# Mutations in a minibinder against a Nudix hydrolase

The target was a Nudix hydrolase family protein from Cyanophyceae.

Target sequence: MSGFWRVLGFFLKGFWRHPFVAVSVIALTAGDRLILVQRRDTGQWSLPGGMMDWGETILETGARELAEETGLRLQSFEGLVGVYSDPKRDPRVHAVCIAIAARVVGEPQVLDAKEVRAVEAFPLSDLPLADLAHDHARQLQDYLSGHLGLT

Starting binder sequence: SLFNFKSPADFVEKMRRAFGPQFERYAALLKENGADLEKNPEHAELLAKGFVVYAKAREQGKEPTLEEARAAVEQ

All target–binder structures were modeled, and all binding outcomes were predicted from them rather than measured.

## The binder's N-terminal loop and helical face

Trial 1 introduced Asn4Ser into the binder's N-terminal loop, where the asparagine lay against target Glu115. The mutation was predicted to be neutral, and the starting design remained the incumbent. Serine kept the contact, suggesting that either small polar residue sufficed.

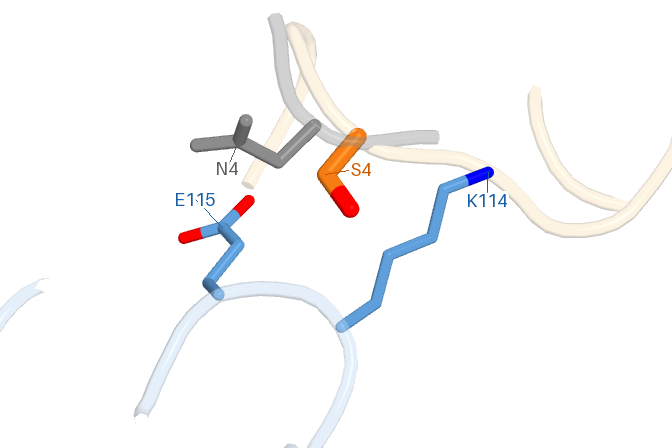
Asn4Ser near target Lys114 and Glu115, with the old side chain in gray, the new one in orange and target residues in blue. Each close-up shows one of several predicted models, with close polar atoms joined by dashes; the text counts only contacts that most of the models share.

Trial 2 tested Ala55Asp/Leu66Ile. Ala55, in binder helix 3, grazed target Pro91 and Arg92, while Leu66, in helix 4, rested on target Gly9. The variant was predicted to bind worse and was discarded. Ile66 still met Gly9, but Asp55 formed no salt bridge with Arg92, and binder Arg58 and Glu59 lost their hydrogen bonds to the target backbone. A carboxylate may have been poorly accommodated here, although neither mutation was tested alone.

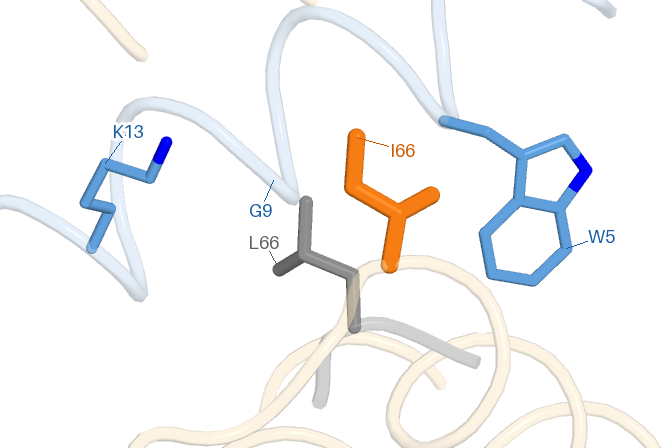
Leu66Ile with target Trp5, Gly9 and Lys13.

In trial 3, Leu47Phe enlarged a helix 3 residue that contacted Leu8 and Phe11 on the target's N-terminal helix. The calculation was indifferent, and leucine was retained. The ring reached the same partners, apparently exchanging one adequate hydrophobic contact for another.

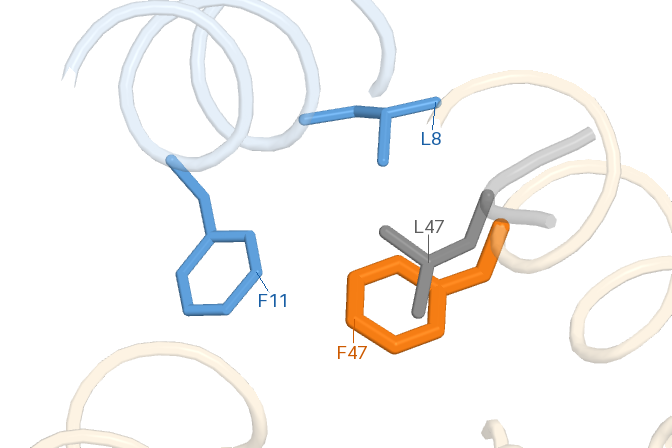
Leu47Phe beside target Leu8 and Phe11.

Trial 4 applied Phe3Leu to a loop residue lying against target Phe15 and Arg92. Predicted binding was about the same, so the incumbent stood. Leucine kept only the Arg92 contact, which suggested that the aromatic pairing with Phe15 was dispensable.

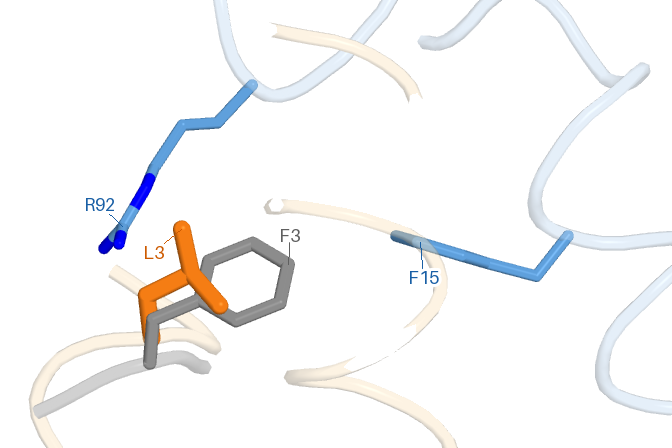
Phe3Leu with target Phe15 and Arg92.

Trial 5 combined Arg58Asp/Lys62Ile. Binder Arg58 hydrogen-bonded to the backbone of target Trp16 and lay along that residue and target Pro91 to His94, whereas Lys62 only brushed Trp16. The calculation disfavored the pair, which was dropped. Asp58 touched only Trp16, Ile62 had no persistent partner, and binder Glu59 lost its backbone hydrogen bond to Pro91. The cost may have come from replacing two positive charges while adding a negative one beside Glu59.

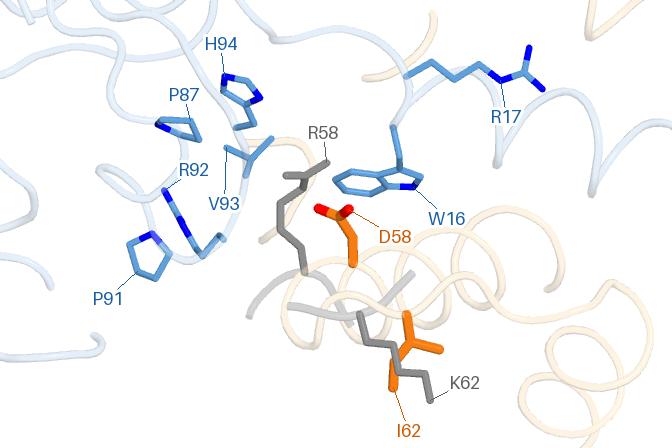
Arg58Asp/Lys62Ile with target Trp16, Arg17, Pro87 and Pro91 to His94.

Trial 6 made Leu30Ile in binder helix 2, at a contact with target Phe4 and Val7. It was predicted to be neutral and was not kept. Isoleucine preserved both contacts, so this nonpolar patch seemed tolerant of altered side-chain branching.

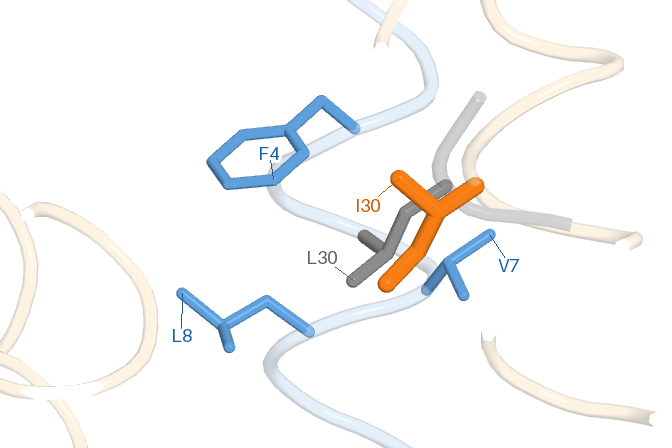
Leu30Ile near target Phe4, Val7 and Leu8.

In trial 7, Arg58Ala truncated the arginine that spanned target Trp16 and Pro91 to His94. The variant was predicted to bind about as well as the incumbent, which stayed in place. Alanine touched only Trp16. The arginine's wider contacts therefore seemed to add little, and the penalty in trial 5 more plausibly arose from aspartate, Lys62Ile or their combination.

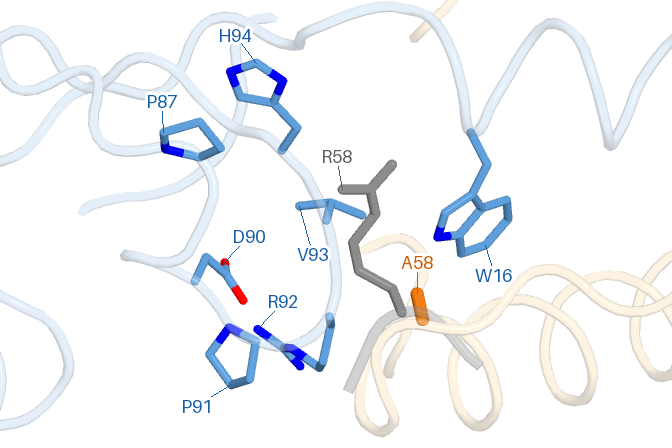
Arg58Ala with target Trp16, Pro87 and Asp90 to His94.

Trial 8 paired Ser1Thr/Arg70Lys. Binder Ser1 made a backbone hydrogen bond with target Glu115, and Arg70 leaned on target Trp5. Neither favored nor disfavored by the calculation, the pair was left out. Threonine also hydrogen-bonded to Glu115 and lysine still met Trp5, consistent with conservative replacements.

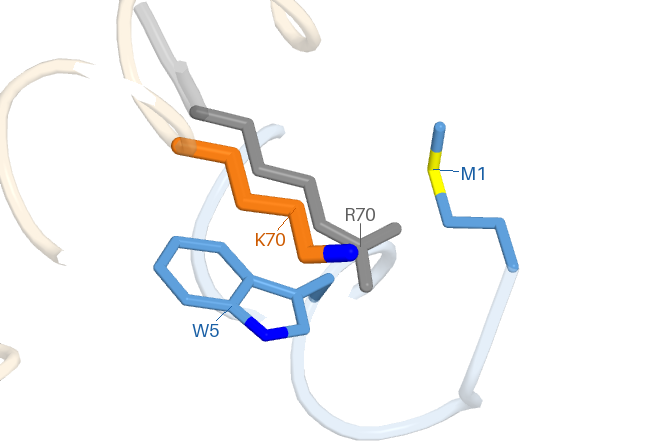
Arg70Lys beside target Met1 and Trp5.

Trial 9 examined Leu2Ile, where the binder's leucine contacted target Met51. Predicted binding hardly changed, and the starting design was retained. Isoleucine only skimmed Met51 and target Phe15, implying that close packing here mattered little.

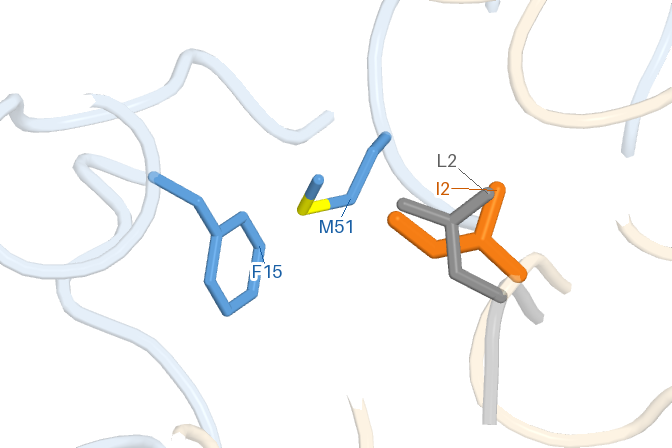
Leu2Ile with target Phe15 and Met51.

## The target's N-terminal helix and the interface rim

Trial 10 introduced Tyr26Phe in binder helix 2, where tyrosine sat against target Phe11. This variant was predicted to bind better and became the incumbent. Phe26 contacted target Val7 and Leu8 as well as Phe11, while binder Leu47 lost touch with Phe11. Removing the hydroxyl probably let the ring settle among nonpolar side chains without the cost of burying a polar group.

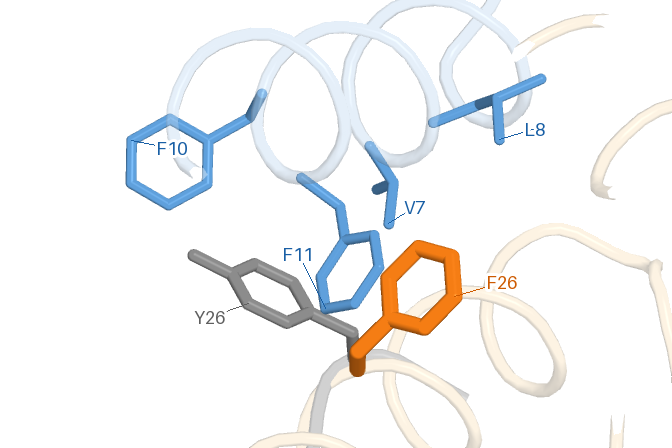
Tyr26Phe with target Val7, Leu8, Phe10 and Phe11.

Trial 11 tested Asn33Trp/Glu74Phe, at binder positions that touched target Gly3 and Trp5, respectively. The combination was predicted to be deleterious and was rejected. Trp33 reached target Val7 in addition to Gly3, Phe74 stayed on Trp5, and binder Leu66 parted from target Met1. These contacts did not clearly explain the result, though the large rings may have remained partly exposed.

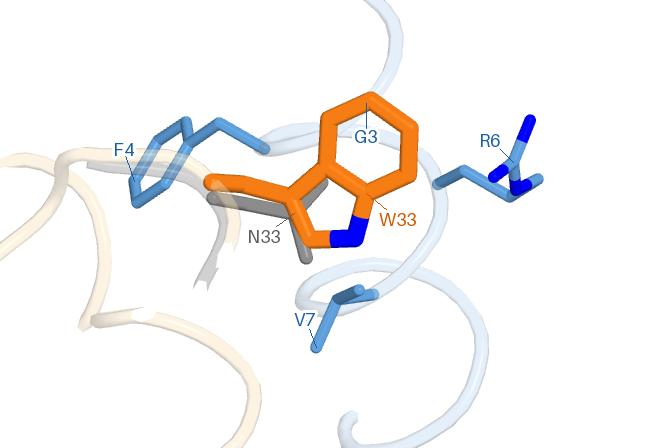
Asn33Trp near target Gly3, Phe4, Arg6 and Val7.

In trial 12, Glu63Lys reversed the charge of a binder loop residue that formed a salt bridge with target Arg17 and both touched and hydrogen-bonded to target Trp16. The variant was predicted to bind worse, so glutamate stayed. Lys63 made no lasting target contact, probably because its positive charge could not pair with the arginine.

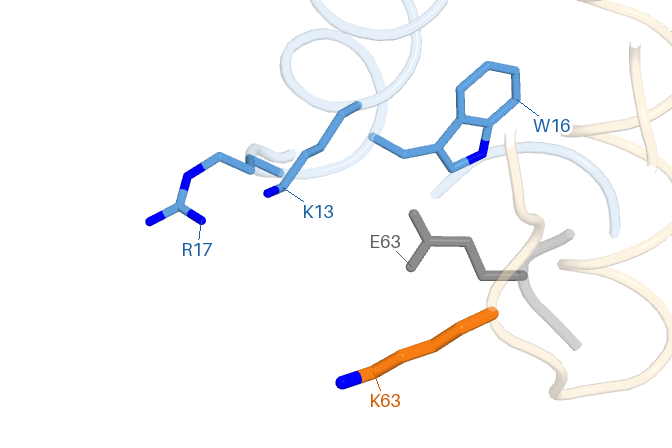
Glu63Lys with target Lys13, Trp16 and Arg17.

Trial 13 repeated Asn4Ser in the Phe26 incumbent, where the asparagine hydrogen-bonded to target Asp112 besides touching Glu115. Again the mutation was predicted to be neutral and was not adopted. Serine kept only the Glu115 contact, so the hydrogen bond appeared to contribute little.

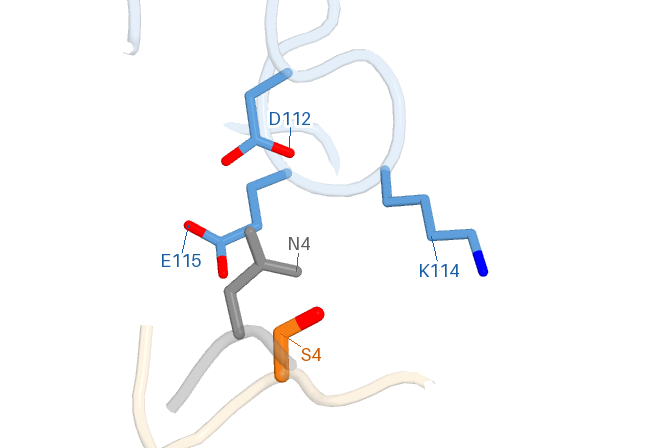
Asn4Ser with target Asp112, Lys114 and Glu115.

Trial 14 combined Asn33Glu/Gly50His. Binder Asn33 contacted target Gly3, and Gly50, in helix 3, scarcely reached target Leu12. The calculation favored the pair, and both mutations were carried forward. Glu33 touched target Gly3 and Phe4, and His50 lay against target Trp5, Leu8 and Leu12. Trp5 also gained contact with binder Leu46 while losing binder Val73 and Glu74. Histidine plausibly filled space left empty by glycine, but its contribution could not be separated from that of glutamate.

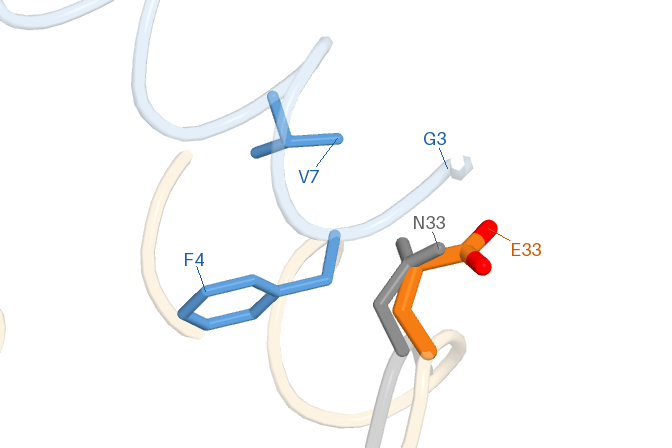
Asn33Glu beside target Gly3, Phe4 and Val7.

## The surface around target Phe11, Phe15 and Phe20

Trial 15 made Leu2Ile/Ala18Met. In this incumbent, Leu2 had no stable target partner, and Ala18, in helix 1, shared a backbone hydrogen bond with target Trp54. The pair was predicted to be beneficial and entered the incumbent. Met18 preserved that bond and extended onto target Phe15, Phe20 and Met51, whereas Ile2 made only glancing contacts. Because Leu2Ile alone had been neutral, albeit in an earlier background, the likelier cause was the flexible methionine fitting into this hydrophobic cluster.

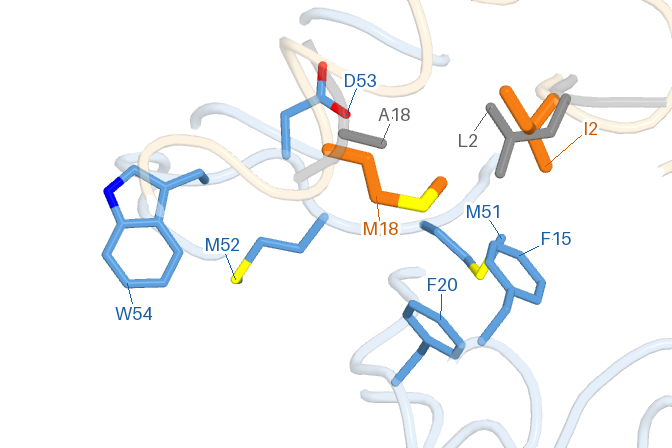
Leu2Ile/Ala18Met with target Phe15, Phe20 and Met51 to Trp54.

Trial 16 returned to Leu47Phe, with the binder's leucine now contacting target Leu8 and Leu12. This time the variant was predicted to bind better, and it was adopted. Phe47 kept both partners and added target Phe11, while binder Phe26 regained a Leu8 contact lost in trial 15. In trial 3 the ring had reached no new partner, so the intervening mutations may have created a setting in which its size was useful.

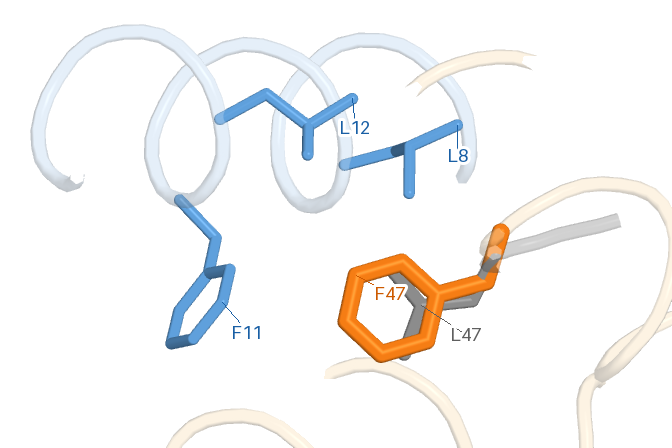
Leu47Phe with target Leu8, Phe11 and Leu12.

Trial 17 tested Met15Tyr/Phe47Met. Binder Met15 lay against target Phe11 and Phe15, and Phe47 against target Leu8, Phe11 and Leu12. The variant was predicted to bind far worse and was discarded. Tyr15 added a Leu12 contact, Met47 no longer reached Phe11, and binder Leu66 left target Gly9. A rigid, hydroxyl-bearing ring may have crowded the hydrophobic interface just as the ring at position 47 was removed, but the effects were not isolated.

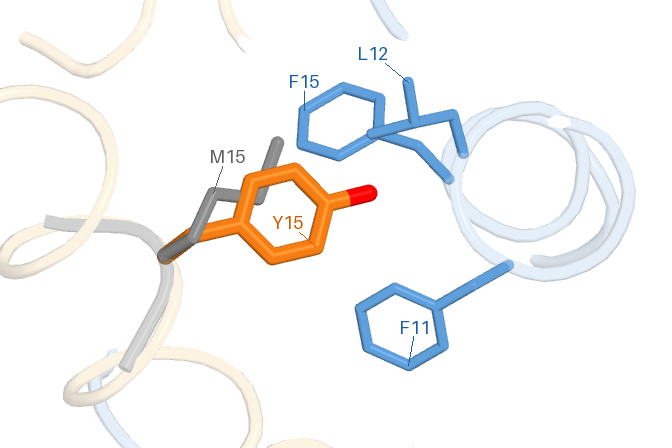
Met15Tyr near target Phe11, Leu12 and Phe15.

## The interface as a whole

The best design emerged from trial 16 and carried Leu2Ile/Ala18Met/Tyr26Phe/Asn33Glu/Leu47Phe/Gly50His. It was predicted to bind far better than the starting design, and its interface was modeled with confidence.

Final binder sequence: SIFNFKSPADFVEKMRRMFGPQFERFAALLKEEGADLEKNPEHAELFAKHFVVYAKAREQGKEPTLEEARAAVEQ

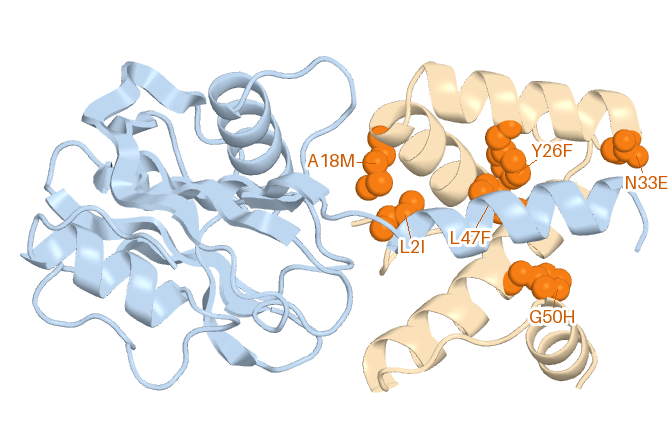
The final complex, with the target in pale blue, the binder in pale orange and side chains that differ from the start as orange spheres.

Overall, the predictions favored close, largely nonpolar coverage of the target's N-terminal helix, from Phe4 to Trp16, and of the adjoining Phe20 and Met51. Binder Met15, Met18, Phe19, Phe26, Phe47 and Phe51 surrounded target Phe11 and Phe15, while binder Leu29, Leu30, Leu46 and Tyr54 extended the coverage along the helix. Binder Arg17, which was never mutated, added salt bridges to target Asp53 and Glu68.

Within the binder, the calculation preferred phenylalanine at position 26 and, once other mutations were present, at position 47. It also favored methionine at 18 and histidine at 50 with glutamate at 33, although these arrived in paired mutations. Glutamate was preferred to lysine at 63, near target Arg17, even though its salt bridge was not among the final contacts. Conservative changes at positions 1 to 4, 30 and 70 made little predicted difference, as did alanine at 58.

The predictions argued against charge reversal at 63 and against the pairs that placed aspartate at 55 or 58 or large aromatic residues at 33 and 74. They most strongly disfavored tyrosine at 15 combined with methionine at 47, in the hydrophobic center of the interface.